Changing a nanobody against a beta-lactamase hydrolase-family protein

The target is a beta-lactamase hydrolase-family protein from Alteromonadales, possibly a single domain of it: MRWFSFAAALTLMPMAHAALPDMTPVQDIRAFQTVSPSLLTAGLPMPADFARLHQAGVEVVINLMPDSSNKAYSNEAELVTDAGMVYVAIPVDWQNPTTDDVDAFFNVMSRYQDKTVLVHCLANFRASAFVYLYQWAQAEQGDKPEMAAVMAPWGDLEQSLKEYPQWAALIEKVKAQRGQ

The starting nanobody, numbered sequentially along its chain, is: QVQLVESGGGPVEAGGSLRLSCAASGRTSGAYYMAWFRQAPGKEREFLSVLSGKGRLLSIADSVKGRFTMSRDPAKITVYLQMNGLKPEDTAVYYCAASFVYIATGEITAEDFDDWGQGTQVTVSS

This is the structural model for those sequences.
Amino acid sequence: MRWFSFAAALTLMPMAHAALPDMTPVQDIRAFQTVSPSLLTAGLPMPADFARLHQAGVEVVINLMPDSSNKAYSNEAELVTDAGMVYVAIPVDWQNPTTDDVDAFFNVMSRYQDKTVLVHCLANFRASAFVYLYQWAQAEQGDKPEMAAVMAPWGDLEQSLKEYPQWAALIEKVKAQRGQ
Amino acid sequence: QVQLVESGGGPVEAGGSLRLSCAASGRTSGAYYMAWFRQAPGKEREFLSVLSGKGRLLSIADSVKGRFTMSRDPAKITVYLQMNGLKPEDTAVYYCAASFVYIATGEITAEDFDDWGQGTQVTVSS
């Protein structure tokens, strides 16, 4: 007499989650980068890209380009809001980025912390740096983000930060003020 | 932080005109978004108009479109509100406001601005 014990297979039903955003339609935006499922950085989108960003699940667009940039759209606020997203402008001077700019950015990020956010500038230098500083300030000591990964648009960071010492100085100053 | 001082308010007859000024000082960085609001007795502050740092019109409230014109002196951080065709319902305290951040959600509110002037009274008589 052989007794076969039927082990009850526990079917692990996957918990129903909202589908992760599919960024395939917007991957060709200049220097596009997925930092997390809800946090994206890029260079300047084309006007038609804003509708695609919303369709991909983006809810908030933060533009760090100064008003004086000849590449800036005069109607970006309308392009973004007509697509069904929130538009935020925080003009950051490339030559003189400030801790006030970073503080304003952190306040906006906190306000929209439950939203899918795109942060953009012209080439994703300002955007990736500001997002790096935000994630660094939010993270516990053992979970600090990798600078080279988040700031990948900068290429060789050691060389780039030597070339742009005002950005190296900003990063040091923010880390000193926000350090745990 | 920006210090803001409004001027040019006062009594005016219905159909008349006034020009308000807002002088800014203490600016330390980048462009400021500058706006006009007003507050009628017993009401919340109402958004009127906002300019970018270069003086570009970003938004104007429908209630004043065609009667009010906002402008900026590009050489100074001074904004103006030209008010034409004034009505008794335009009676309010008029406020200048400034922020480093511009947020467009389809509704611009007082909470979107960090720095405020003391206000200037406009009283429109019938």

All structures and binding effects described here come from computed predictions, not from measurements.

With valine in place of Thr28 in CDR1 and serine in place of Tyr102 in CDR3, the binder is predicted to fall far below the starting design, which remains the running best. The mutant has no reliable docked position. Thr28 makes no lasting contact, whereas Tyr102 lies against target Tyr87 and forms a backbone hydrogen bond with target Ala89. Losing the ring is the likelier cause, though the changes are not tested separately.

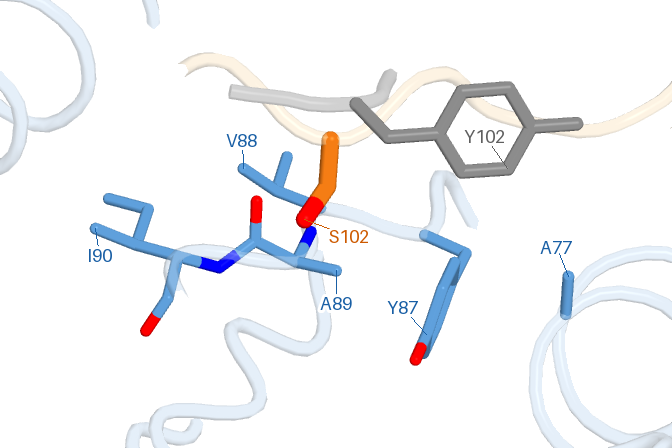
Serine in place of Tyr102, overlaid on the earlier pose near target Tyr87, Val88 and Ala89, with the old side chain gray, the new one orange and target residues blue. These views use one predicted model apiece and draw its polar contacts as dashes; the text follows the consensus of the predictions, so the two can differ.

In this model, isoleucine in place of Phe100 in CDR3 leaves the binder better at binding the target. The phenylalanine only grazes target Ala89, Ile90 and Pro91, while the isoleucine settles against Asp100 and Ala104 of a target helix. The branched side chain apparently fits this spot more closely. This mutant becomes the running best.

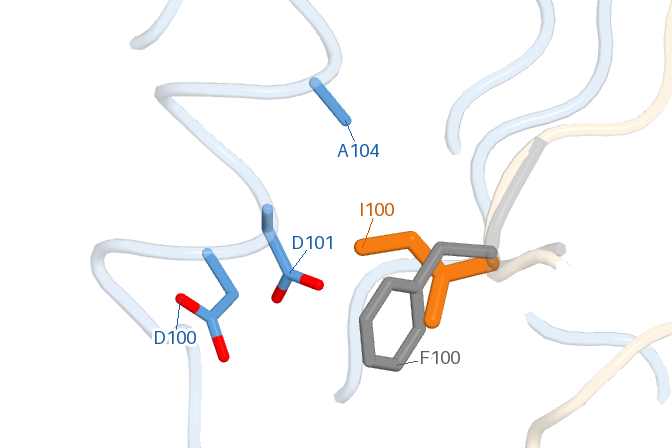
Isoleucine in place of Phe100, with target Asp100, Asp101 and Ala104.

With alanine in place of Tyr33 in CDR1 and leucine in place of Gly53 in CDR2, the binder greatly underperforms the running best in the prediction. No convincing complex forms. Alanine removes a ring that rests on target Pro91, and leucine adds bulk where glycine skims target Asp67. Either could be responsible, and both are dropped.

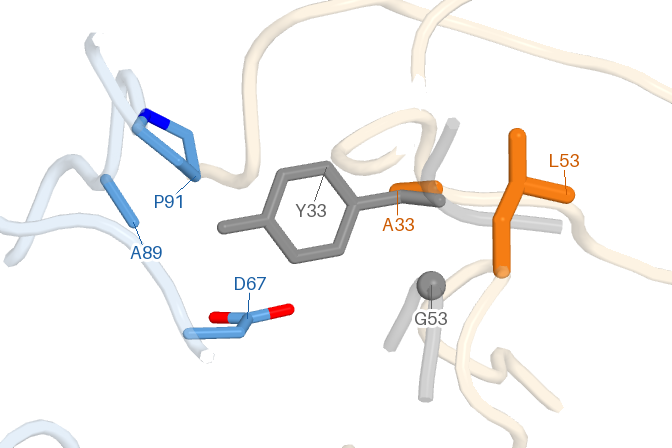
Alanine in place of Tyr33 and leucine in place of Gly53, with target Asp67, Ala89 and Pro91.

With phenylalanine in place of Tyr33 and glutamate in place of Arg56 in CDR2, the predicted hold of the binder on the target tightens. Phenylalanine keeps the contact with target Pro91 and adds target Ala89, nonpolar neighbors that plausibly suit a ring without a hydroxyl. Glutamate only brushes target Ser74, against which arginine rests. The credit cannot be divided, and both changes enter the running best.

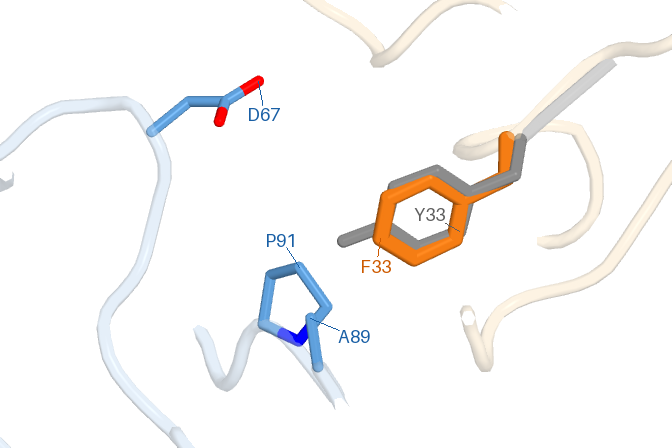
Phenylalanine in place of Tyr33, with target Asp67, Ala89 and Pro91.

With alanine in place of Phe33 and glycine in place of Ala104 in CDR3, the binder appears to bind far less well than the running best in the model. Position 33 loses target Ala89 and Pro91, and position 104 loses its packing and backbone hydrogen bond with target Tyr87. Binder Tyr32 also gives up its hydrogen bond to target Asp67. Trimming both side chains probably removes too much support, and neither change is kept.

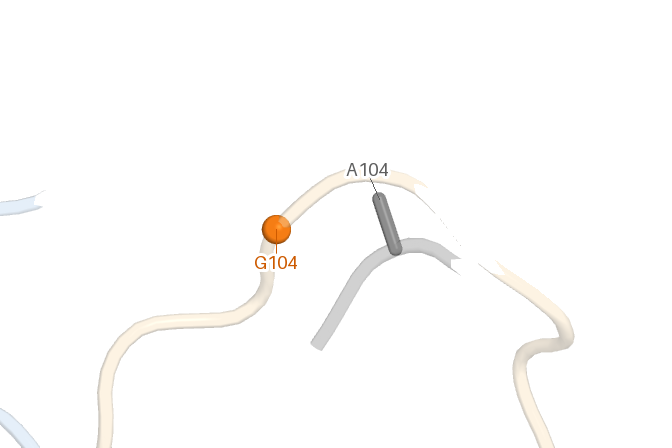
Glycine in place of binder Ala104, with the old binder overlaid on the new pose and no target residue near enough to draw.

In this model, valine in place of Ile103 in CDR3 leaves the binder about as good at binding the target as before. Both branched, nonpolar side chains sit against target Val88, so the extra carbon of isoleucine seems to add little. The running best keeps isoleucine.

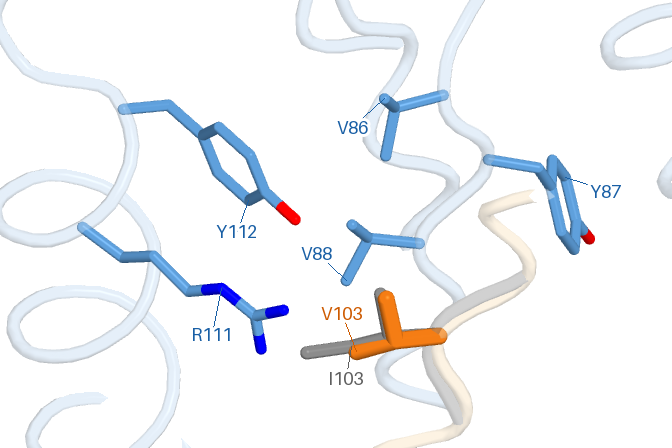
Valine in place of Ile103, with target Val86, Tyr87 and Val88.

With arginine in place of Lys54 in CDR2 and valine in place of Ala104, the binder roughly matches the running best in predicted binding. Like lysine, arginine hydrogen-bonds to the backbone of target Asp67, and it also reaches target Ser68. Valine preserves the contacts with target Tyr87 and adds target Thr81. Binder Tyr32, however, loses target Asp67 and Pro91, so gains and losses may cancel. The running best stands.

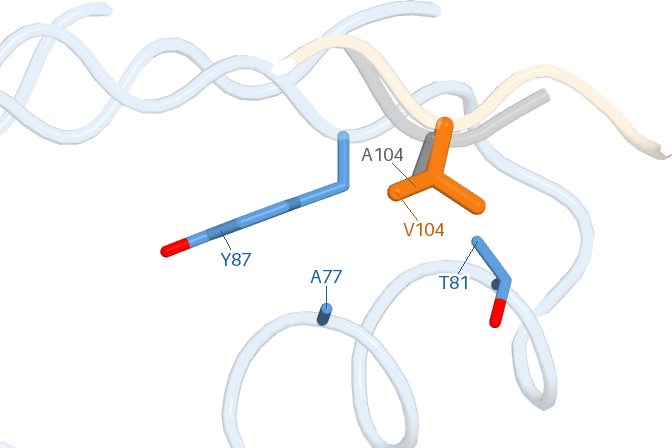
Valine in place of binder Ala104, with target Ala77, Thr81 and Tyr87.

With phenylalanine in place of Tyr32 in CDR1 and glycine in place of Tyr102, the modelled hold on the target loosens drastically. The mutant finds no dependable binding position. Phenylalanine lacks the hydroxyl with which Tyr32 can bond to target Asp67. Glycine removes the ring lying on target Tyr87 and may make the backbone too flexible to pair with target Ala89. Both are discarded, with their separate effects unknown.

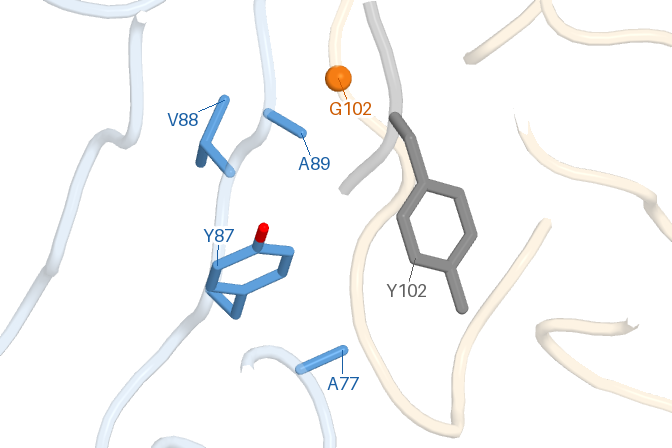
Glycine in place of Tyr102, overlaid on the earlier pose near target Tyr87, Val88 and Ala89.

With arginine in place of both Lys54 and Ile100, the binder is predicted to outbind the running best. Arg100 gives up isoleucine's contact with target Ala104 but still leans on target Asp100, and it forms salt bridges with target Asp100 and Asp101. Arg54 stays against target Asp67 without lysine's hydrogen bonds. A positive charge on the acidic helix is the likelier source of the gain, although this pair does not isolate it. Both arginines join the running best.

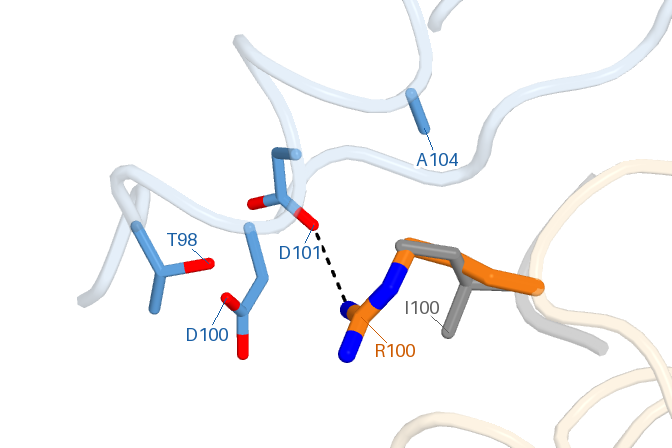
Arginine in place of Ile100, with target Thr98, Asp100, Asp101 and Ala104.

In this model, serine in place of Ala31 in CDR1 and glutamate in place of Ala104 leave the binder worse at binding the target. Serine gains a hydrogen bond to target Asp67 and touches target Pro91, but binder Tyr32 stops packing on those residues. Glutamate keeps the backbone bond to target Tyr87 while shifting its packing to target Thr81. Binder Arg100 also loses its salt bridge to target Asp100. Neither change is retained.

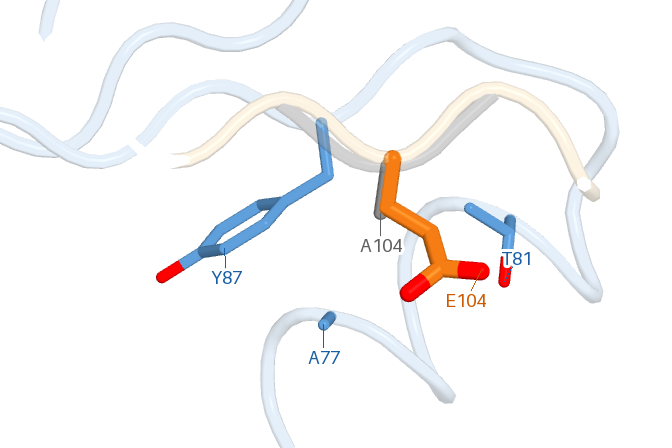
Glutamate in place of binder Ala104 in the double mutant, with target Ala77, Thr81 and Tyr87.

With glutamate in place of Ala104 as the only change, the binder underperforms the running best in the prediction. The backbone bond again survives, and the side chain again leaves target Tyr87 for Thr81. Glutamate is therefore enough to cause a loss, probably because a long, charged group fits beside that ring less well than alanine or valine. Alanine stays.

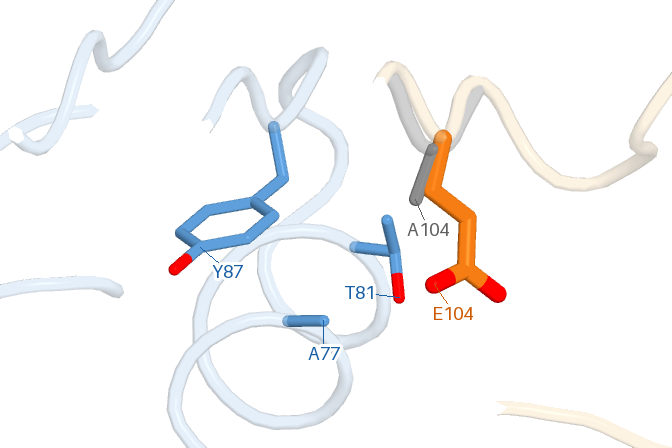
Glutamate in place of binder Ala104 alone, with target Ala77, Thr81 and Tyr87.

With asparagine in place of Ser52 in CDR2 and glycine in place of Glu107 in CDR3, the predicted hold on the target is essentially unchanged. Asparagine touches target Asp67 without serine's hydrogen bond, and neither residue at position 107 keeps a contact. That bond seems dispensable here, but the changes are not carried forward.

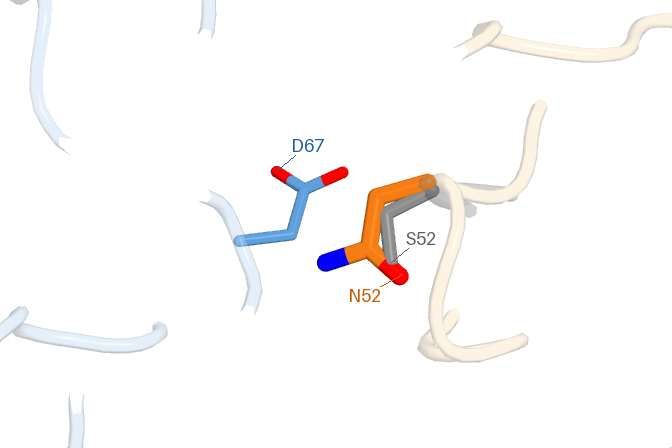
Asparagine in place of Ser52, with target Asp67.

With glycine in place of Arg100, the binder appears in the model to fall far short of the running best. The packing and salt bridges at target Asp100 and Asp101 disappear, and glycine scarcely reaches target Ala89, Ile90 and Pro91. This single change shows that the side chain matters, although added loop flexibility may also contribute. Arginine stays.

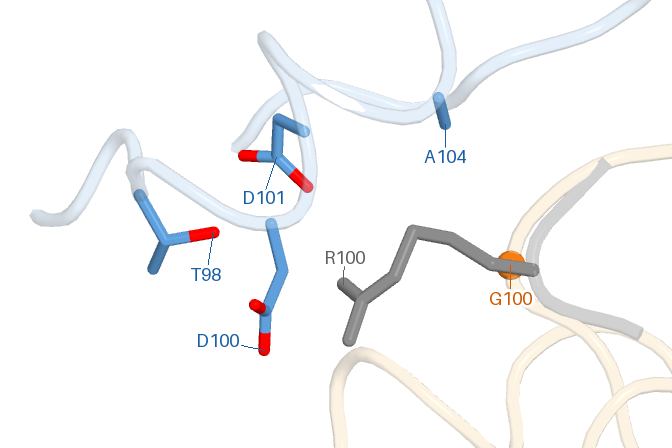
Glycine in place of Arg100, with target Thr98, Asp100, Asp101 and Ala104.

In this model, tryptophan in place of Tyr32 and valine in place of Ala104 leave the binder no better or worse at binding the target. Tryptophan loses tyrosine's hydrogen bonds to target Asp67 and its packing on Asp67 and Pro91. Binder Ala31 moves against that proline, however, and valine touches both target Thr81 and Tyr87, which may compensate. The running best is retained.

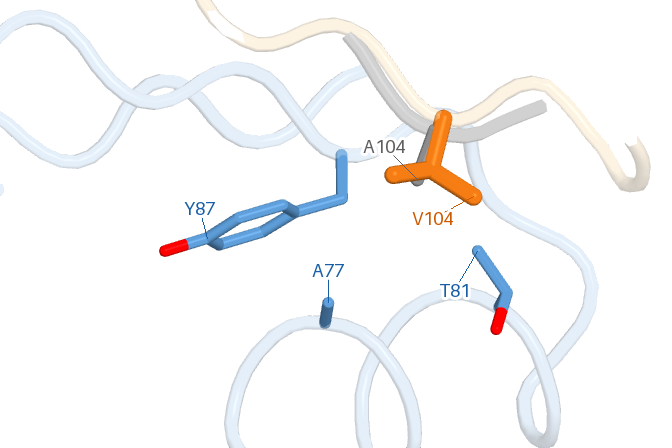
Valine in place of binder Ala104 in the Trp32 mutant, with target Ala77, Thr81 and Tyr87.

With leucine in place of Phe33 and valine in place of Ile103, the binder underperforms the running best by a wide predicted margin. Valine still meets target Val88, but leucine fails to hold target Ala89 and Pro91, and binder Tyr32 loses its packing too. Because valine alone was neutral earlier, leucine is the probable cause, suggesting that position 33 needs a flat ring and not merely a nonpolar group. Both changes are dropped.

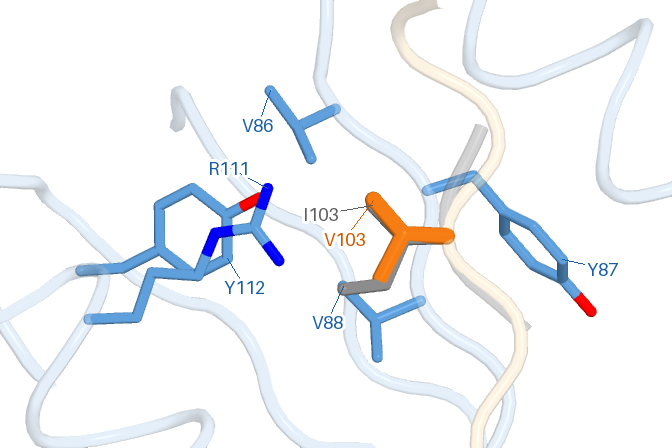
Valine in place of Ile103 in the Leu33 mutant, with target Val86, Tyr87 and Val88.

With methionine in place of Tyr32 and histidine in place of Arg100, the computed hold on the target loosens. Methionine makes none of tyrosine's contacts, though binder Ala31 picks up target Pro91. Histidine hydrogen-bonds to target Asp101 and touches target Ala104, but this shorter, mostly uncharged side chain forms no salt bridge. Either loss could explain the decline, and neither change is kept.

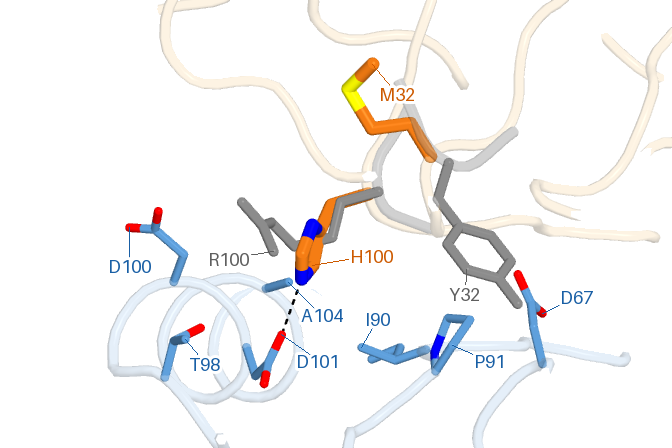
Histidine in place of Arg100 and methionine in place of Tyr32, with target Asp67, Pro91, Asp100 and Asp101.

With tyrosine in place of Arg54 and valine in place of Ile103, the binder is predicted to underperform the running best. Valine keeps target Val88, and tyrosine lies against target Asp67 and Ser68, while binder Tyr32 stops packing on target Asp67 and Pro91. Given valine's earlier neutrality, tyrosine is the likelier cause, perhaps because it removes a positive charge beside the aspartate. The running best stands.

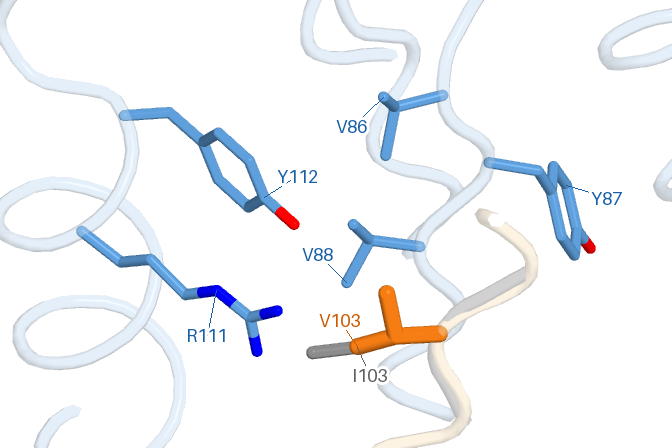
Valine in place of Ile103 in the Tyr54 mutant, with target Val86, Tyr87 and Val88.

In this model, asparagine in place of Arg54 and leucine in place of Tyr102 leave the binder worse at binding the target. Asparagine touches target Asp67 and bonds to its backbone but carries no charge. Leucine preserves the backbone bond with target Ala89 yet loses the packing on target Tyr87. Either may be costly, and both are set aside.

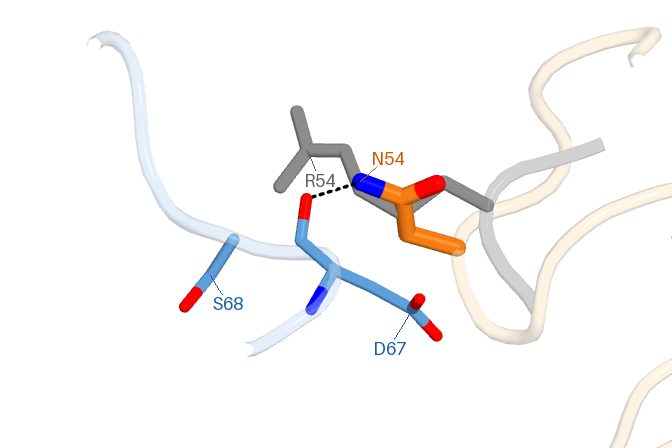
Asparagine in place of Arg54, with target Asp67 and Ser68.

The best design overall is the mutant that introduced the two arginines, and it differs from the start by Phe33, Arg54, Glu56 and Arg100. It has a confidently modelled interface and is predicted to bind far better than the starting nanobody.

Its sequence is: QVQLVESGGGPVEAGGSLRLSCAASGRTSGAYFMAWFRQAPGKEREFLSVLSGRGELLSIADSVKGRFTMSRDPAKITVYLQMNGLKPEDTAVYYCAASRVYIATGEITAEDFDDWGQGTQVTVSS

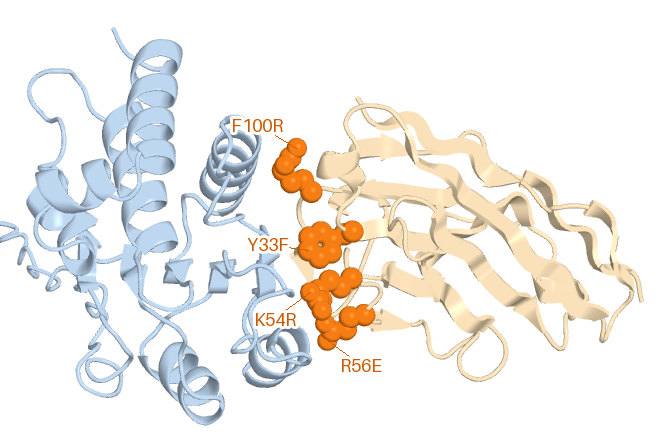
The final complex, with the target pale blue, the binder pale orange and the side chains that differ from the start as orange spheres.

The predictions favor a binder whose CDR3 runs along the target strand from Val86 to Ile90, with backbone hydrogen bonds from binder positions 102 and 104 and packing from Val101 and Thr105. They favor tyrosine at 102, isoleucine or valine at 103, and alanine or valine at 104. Beside the strand, they favor an aromatic ring at binder position 33 over target Ala89 and Pro91.

Around this core, the favored charges mostly complement the target's. Binder Arg100 meets target Asp100 and Asp101, binder Arg27 also pairs with Asp100, and binder Asp112 pairs with target Arg111. Near target Asp67, lysine or arginine is preferred at binder position 54, while Tyr32 and Ser52 supply hydrogen bonds that can sometimes be spared. Binder Glu56 puts a like charge near that aspartate and has no demonstrated benefit of its own.

The clearest changes to avoid are glycine at binder position 100 and glutamate at 104, each unfavorable alone. Paired changes also argue, less directly, against removing the rings at 33 and 102 or the positive charge at 54.